# Fitting a nanobody to the strands and loops of a gp18 domain

A surface that mixes nonpolar side chains with exposed backbone and acidic groups poses a chemical problem: a binder has to cover the greasy parts without stranding the polar ones away from water. The target here, a cyanophage baseplate Pam3 plug gp18 domain-containing protein from Acetobacteraceae, presented such a surface to a nanobody.

Target sequence: MIYTVPLQPTAAQSMTCPIAGLQCHIWLRQLSTGLYMDLTVGTEALLRGVVCQNGTNIIRNPASLLPGRLYFTDTQGADDPTFSGLGSRFLLHYEDDTS

Starting nanobody: QVQLVESGGGLVQPGGSLRLSCVASGFSFLSDPNISMGWFRQAPGKEREGLSRIMSGVIVLTSYSDSVKGRFTISRDNAKNTVYLQMNSLKPEDTAVYYCARIVYDYSTRTYYYYWGQGTQVTVSS

This is the structural model for those sequences.
Amino acid sequence: MIYTVPLQPTAAQSMTCPIAGLQCHIWLRQLSTGLYMDLTVGTEALLRGVVCQNGTNIIRNPASLLPGRLYFTDTQGADDPTFSGLGSRFLLHYEDDTS
Amino acid sequence: QVQLVESGGGLVQPGGSLRLSCVASGFSFLSDPNISMGWFRQAPGKEREGLSRIMSGVIVLTSYSDSVKGRFTISRDNAKNTVYLQMNSLKPEDTAVYYCARIVYDYSTRTYYYYWGQGTQVTVSS
């Protein structure tokens, strides 16, 4: 199953999302070099300062306890996400591995 | 103990609608912050197919398989401890036993636990 995480077109935002049925905290921020994500599951920081790229799984550590894939898509091309297009042009997806 | 009871199945003509209900007991939608529920179906001679998911927390995420997207809608009523599947524009290929499930990810063991209902039959035939 594929879910779309609702985002706002802002230079920085945070939210608590029910990823894999777990309360996960996402912090997104725009820097000059790209859009960066921090991800916390419960009290455990899984991702710190990971650059978001089009189509690339943001959860890069294969030992991660969080299942599935977390990635951006560009509805208008193949560009990496930037803050002004978040939630419309650039969509954040969670794809679980349940069938 | 977790229990799920589906209802609302039956015989319907192609193009018709049904609303399935799944009443949960042994846990509470109001007090449990981590509720992940799904609808599945299994036709004779086929593997069980995931149709829709609802994950709830501060925000609610829903998802649909391509086979039902735009025709089926998942929803929940926290006060009634119930998950619904509204099925519109039904086709003969939607004929199956429909199951509700609670899906729990144990991230310490990296495994999923499924708590299944007993199922309700849906038959789409003229």

All structures were computed rather than measured, so every effect on binding is a prediction. Residues are numbered sequentially along each chain, not by an antibody scheme.

At the start, the nanobody's CDR2 lay against the target's N-terminal segment and its T16 to P18 stretch. CDR1 met target G21, while CDR3 reached the loops bearing target L65, P67 and D97. Each mutant was made from the working design, meaning the best so far, and compared with it.

## 1. T62->I and S108->R

Together, T62->I in CDR2 and S108->R in CDR3 increased predicted affinity, and both were carried forward. Binder position 62 only grazed target Y3 before and after, and position 108 had no lasting contact in either form. Nearby, binder L61 gained contact with target V5. The benefit may have been indirect, and neither edit can be credited alone.

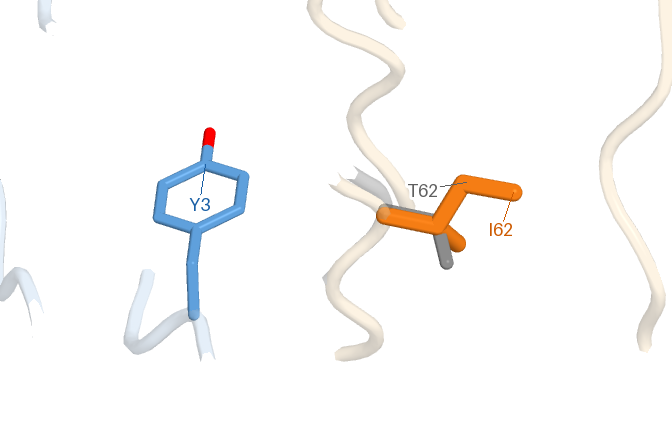
T62->I beside target Y3, with the old side chain in gray, the new one in orange and the target in blue. Throughout, dashed lines are the polar contacts of just the one model drawn; the text counts only contacts that most of the models share.

## 2. Y105->I

The CDR3 edit Y105->I brought a large predicted loss. The tyrosine had rested against target A20 and P67 and hydrogen-bonded to the backbone of L65. Isoleucine, shorter and without a hydroxyl, kept only A20. Binder R110 picked up target P67, but other contacts disappeared, including the hydrogen bond from binder Y112 to target D97, suggesting that the ring also helped position its neighbours.

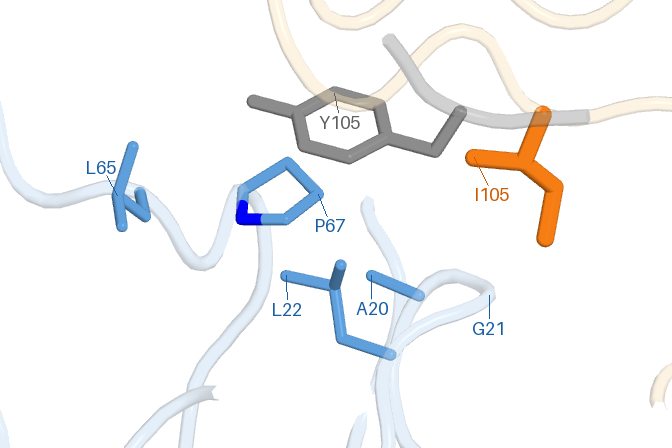
Y105->I among target A20, G21, L22, L65 and P67.

## 3. R53->S

With R53->S in CDR2, the mutant underperformed badly in silico. Arginine had lain along target M1 and Y3, forming a salt bridge with D96 and a hydrogen bond to T98. Serine offers neither that reach nor the charge, a likely cause, although the mutant could not be placed reliably on the target.

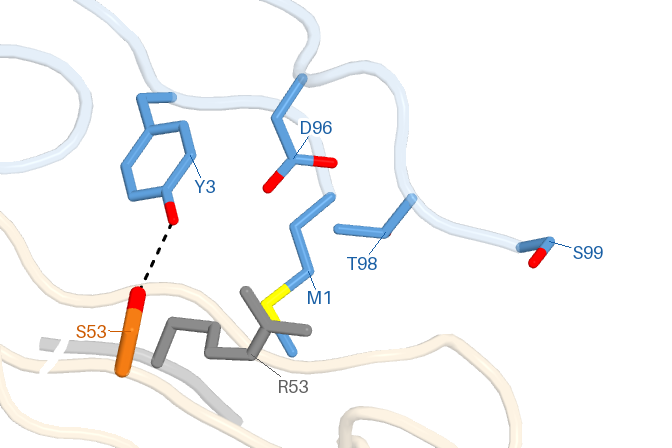
R53->S with target M1, Y3, D96, T98 and S99.

## 4. Y105->M

Predicted affinity decreased sharply with Y105->M, and the binding geometry became uncertain. Methionine is long and flexible, but it cannot reproduce tyrosine's hydrogen bond to the target L65 backbone. Taken with the isoleucine result, this suggested that hydrophobicity alone was insufficient: the ring, the hydroxyl or both mattered.

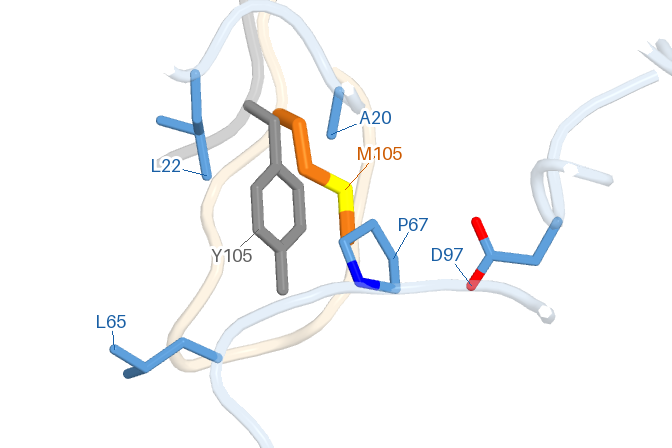
Y105->M laid onto the working design's pose, near target A20, L22, L65, P67 and D97.

## 5. R110->L

R110->L in CDR3 was expected to reduce affinity greatly. Arginine had touched target A63 and hydrogen-bonded to its backbone. No dependable pose emerged for the mutant, but a leucine side chain cannot donate a hydrogen bond, so the loss of a polar link to this loop is a plausible explanation.

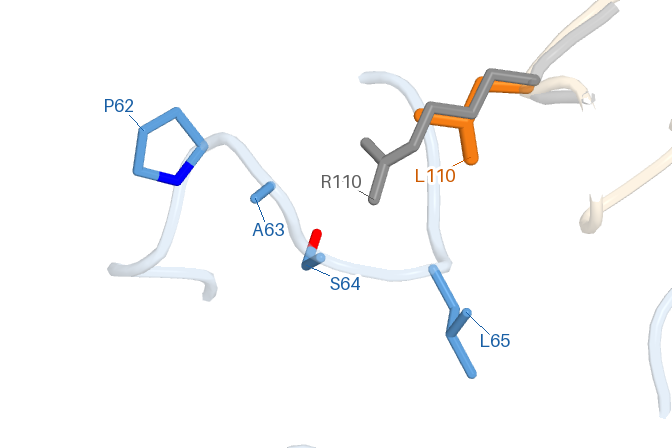
R110->L superimposed on the working design's pose, beside target P62, A63, S64 and L65.

## 6. L61->I

The modelled interface deteriorated severely after L61->I in CDR2. Leucine had nestled among target Y3, V5 and P18, whereas the mutant's placement was uncertain. These side chains share a size and a nonpolar character, so shape probably made the difference: isoleucine branches closer to the backbone and fills space differently.

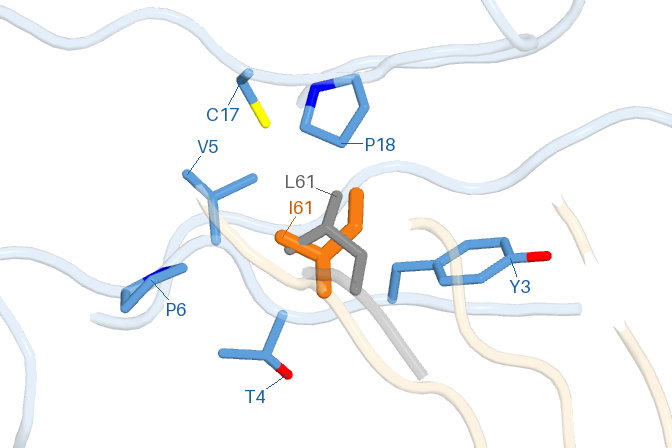
L61->I with target Y3, T4, V5, P6, C17 and P18.

## 7. V58->T

V58->T in CDR2 left predicted affinity about the same and was not adopted. Valine had leaned on T16 in a target strand; threonine only brushed it, while binder L61 gained contact with target C17. Threonine resembles valine in shape, so this position appeared to tolerate some polarity at a similar size.

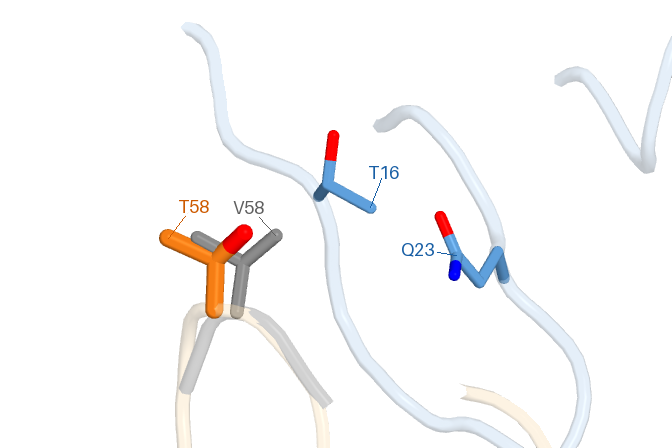
V58->T near target T16 and Q23.

## 8. G57->A

A large predicted loss followed G57->A in CDR2. Glycine had skimmed target P18, and alanine skimmed both P18 and Q23, while binder R110 lost its packing against target A63. These modest changes do not explain so large an effect. The loop may need a backbone conformation that glycine adopts more easily.

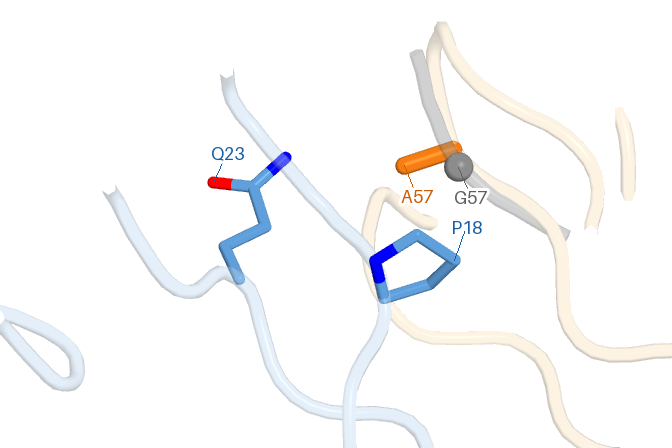
G57->A beside target P18 and Q23.

## 9. M55->Q

The CDR2 mutant M55->Q underperformed in silico. Methionine had fitted against target Y3, P18, A20 and Y94. Glutamine kept Y3 and P18 and added a hydrogen bond to Y3, but gave up the others. Binder V58 and L61 also lost target T16 and V5, respectively. The new bond apparently did not repay the lost packing on this largely nonpolar patch.

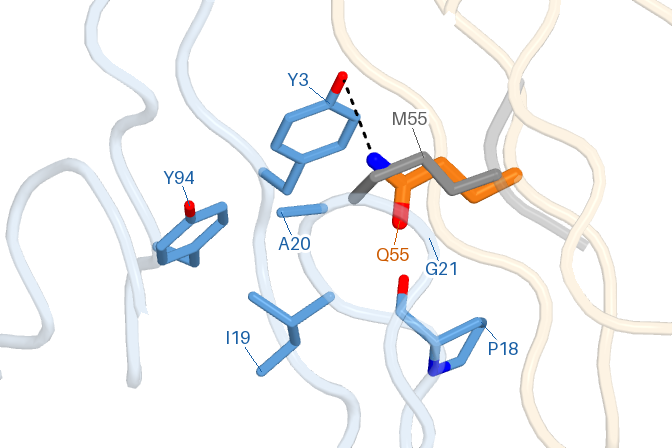
M55->Q among target Y3, P18, I19, A20, G21 and Y94.

## 10. I59->V

Predicted affinity was essentially unchanged by I59->V in CDR2, so isoleucine stayed. The smaller valine retained target P6 but no longer reached C17. Binder L61 picked up that cysteine instead, which may have compensated for the missing methyl group.

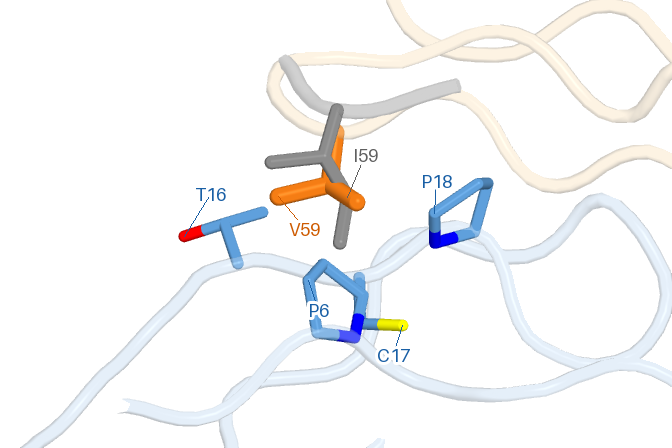
I59->V with target P6, T16, C17 and P18.

## 11. N34->T

N34->T in CDR1 produced a predicted gain and joined the working design. Asparagine had contacted target G21 and Q23. Threonine kept both, added P18 and L22, and hydrogen-bonded to the G21 backbone. Binder I59 also gained target P18, and binder L61 gained target C17. A compact side chain with a hydroxyl seemed to let this region settle more closely.

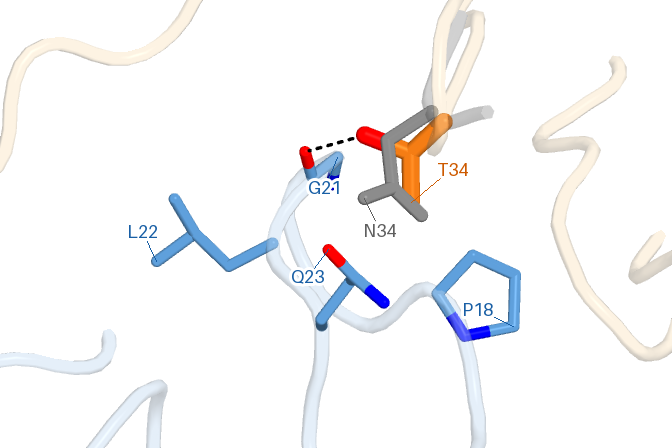
N34->T against target P18, G21, L22 and Q23.

## 12. V58->I

With V58->I, predicted affinity decreased. Despite being larger, isoleucine made only glancing contact with target T16, where valine had sat firmly. Binder I59 traded target P18 for M15, and binder L61 lost target C17. Since threonine had been tolerated, the extra bulk may have nudged the loop out of position.

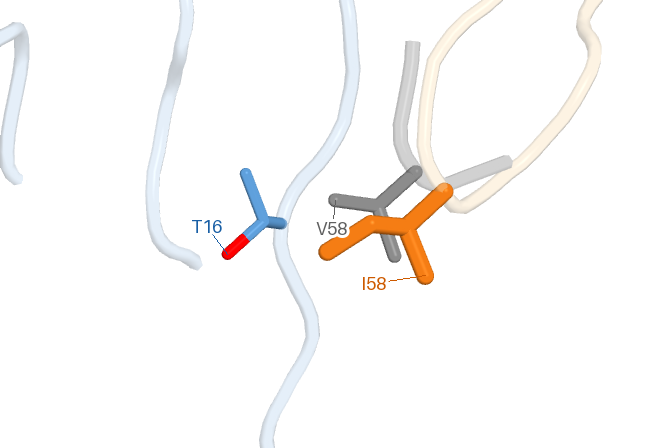
V58->I next to target T16.

## 13. Y107->A

The CDR3 edit Y107->A was expected to reduce affinity. Tyrosine had lain against target L65, which alanine scarcely reached, so the ring probably supplied useful nonpolar cover. Contacts also shifted in CDR2, where I59 exchanged target P18 for M15 and L61 let go of target C17.

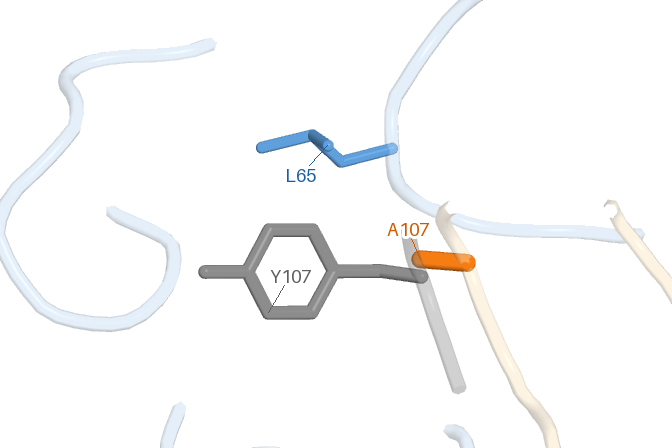
Y107->A next to target L65.

## 14. S56->L

The CDR2 mutant S56->L outperformed in silico and became the working design. Both serine and leucine had only marginal contact with target P18, so direct packing does not explain the result. Elsewhere, binder M55 exchanged target Y94 for I19, and binder Y112 added packing against target D97. Leucine may have acted by shaping its own loop.

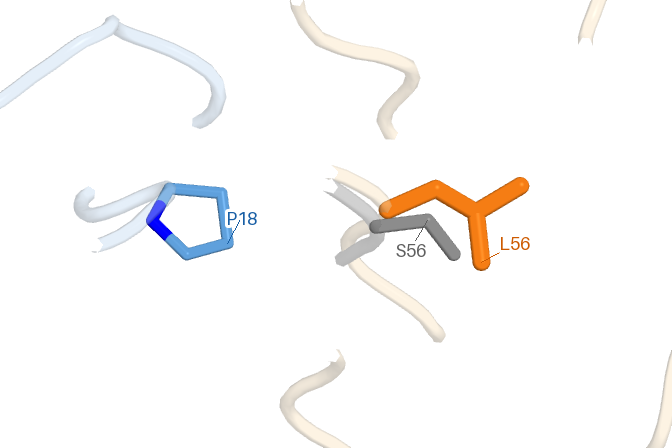
S56->L beside target P18.

## 15. L56->G

L56->G caused a steep decrease in predicted affinity. Glycine, like leucine, merely grazed target P18. However, binder M55, V58 and I59 lost target I19, T16 and C17, respectively, although I59 gained M15. This fitted a structural role for position 56, where glycine's flexibility could loosen a loop that leucine supported better than serine had.

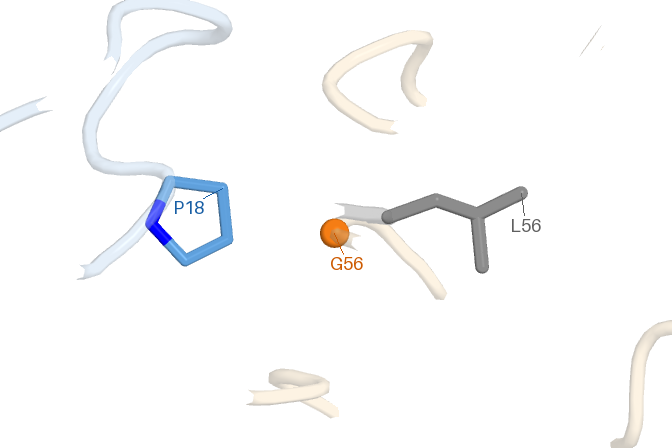
L56->G beside target P18.

## 16. T34->E

The modelled interface deteriorated with T34->E. Glutamate touched target G21 and L22 but lacked threonine's contacts with P18 and Q23 and its hydrogen bond to the G21 backbone. CDR2 contacts with target I19, T16 and C17 also fell away. A longer, charged side chain was probably a poor match for a spot so near the target backbone.

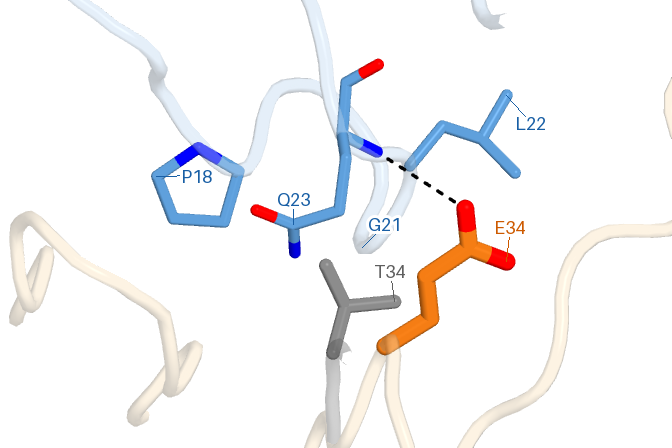
T34->E against target P18, G21, L22 and Q23.

## 17. I59->W and L61->V

Combining I59->W with L61->V gave a large predicted loss. Binder I59 had covered target P6, C17 and P18, and binder L61 had covered target Y3, C17 and P18. The mutant had no trustworthy pose. Tryptophan might have crowded the patch while valine left a gap, but their effects cannot be separated.

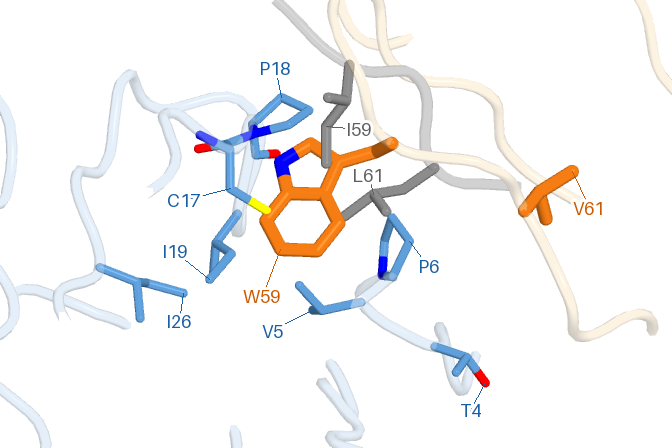
I59->W and L61->V laid onto the working design's pose, with target T4, V5, P6, C17, P18, I19 and I26.

## The resulting design

The best design overall was mutant 14, which carried N34->T, S56->L, T62->I and S108->R. It far outperformed the starting nanobody in silico, and its interface was modelled with confidence.

Final sequence: QVQLVESGGGLVQPGGSLRLSCVASGFSFLSDPTISMGWFRQAPGKEREGLSRIMLGVIVLISYSDSVKGRFTISRDNAKNTVYLQMNSLKPEDTAVYYCARIVYDYRTRTYYYYWGQGTQVTVSS

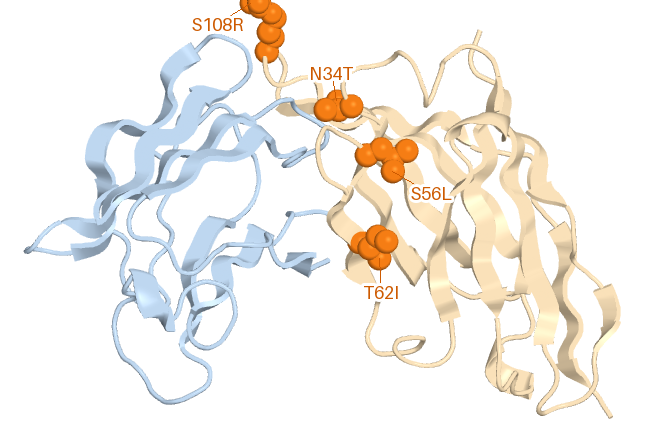
The whole final complex, with the target in pale blue, the binder in pale orange and the side chains that differ from the start as orange spheres.

## What this target wants from a binder

The predictions favored a closely fitted nonpolar core in CDR2, with binder M55, I59 and L61 covering the patch around target Y3, C17 and P18. Leucine was strongly preferred to isoleucine at 61, while 59 accepted valine and 58 accepted valine or threonine. Leucine at 56 and glycine at 57 were favored despite little direct contact, perhaps for loop shape.

Around that core, the models favored specific polar partners: binder T34 for the target G21 backbone, binder R53 for target D96 and T98, and binder R110 for the target A63 backbone. Tyrosines were preferred at binder 105 and 107, against target P67 and L65, although the earlier hydrogen bond from Y105 was absent in the final model. Binder S63 and Y112 hydrogen-bonded to the target's I2 backbone and D97, respectively, but neither was varied.

The predictions argued against trading the interface arginines or tyrosines for simpler side chains, adding polarity at 55, adding bulk at 57 or 58, or placing glycine at 56 or glutamate at 34.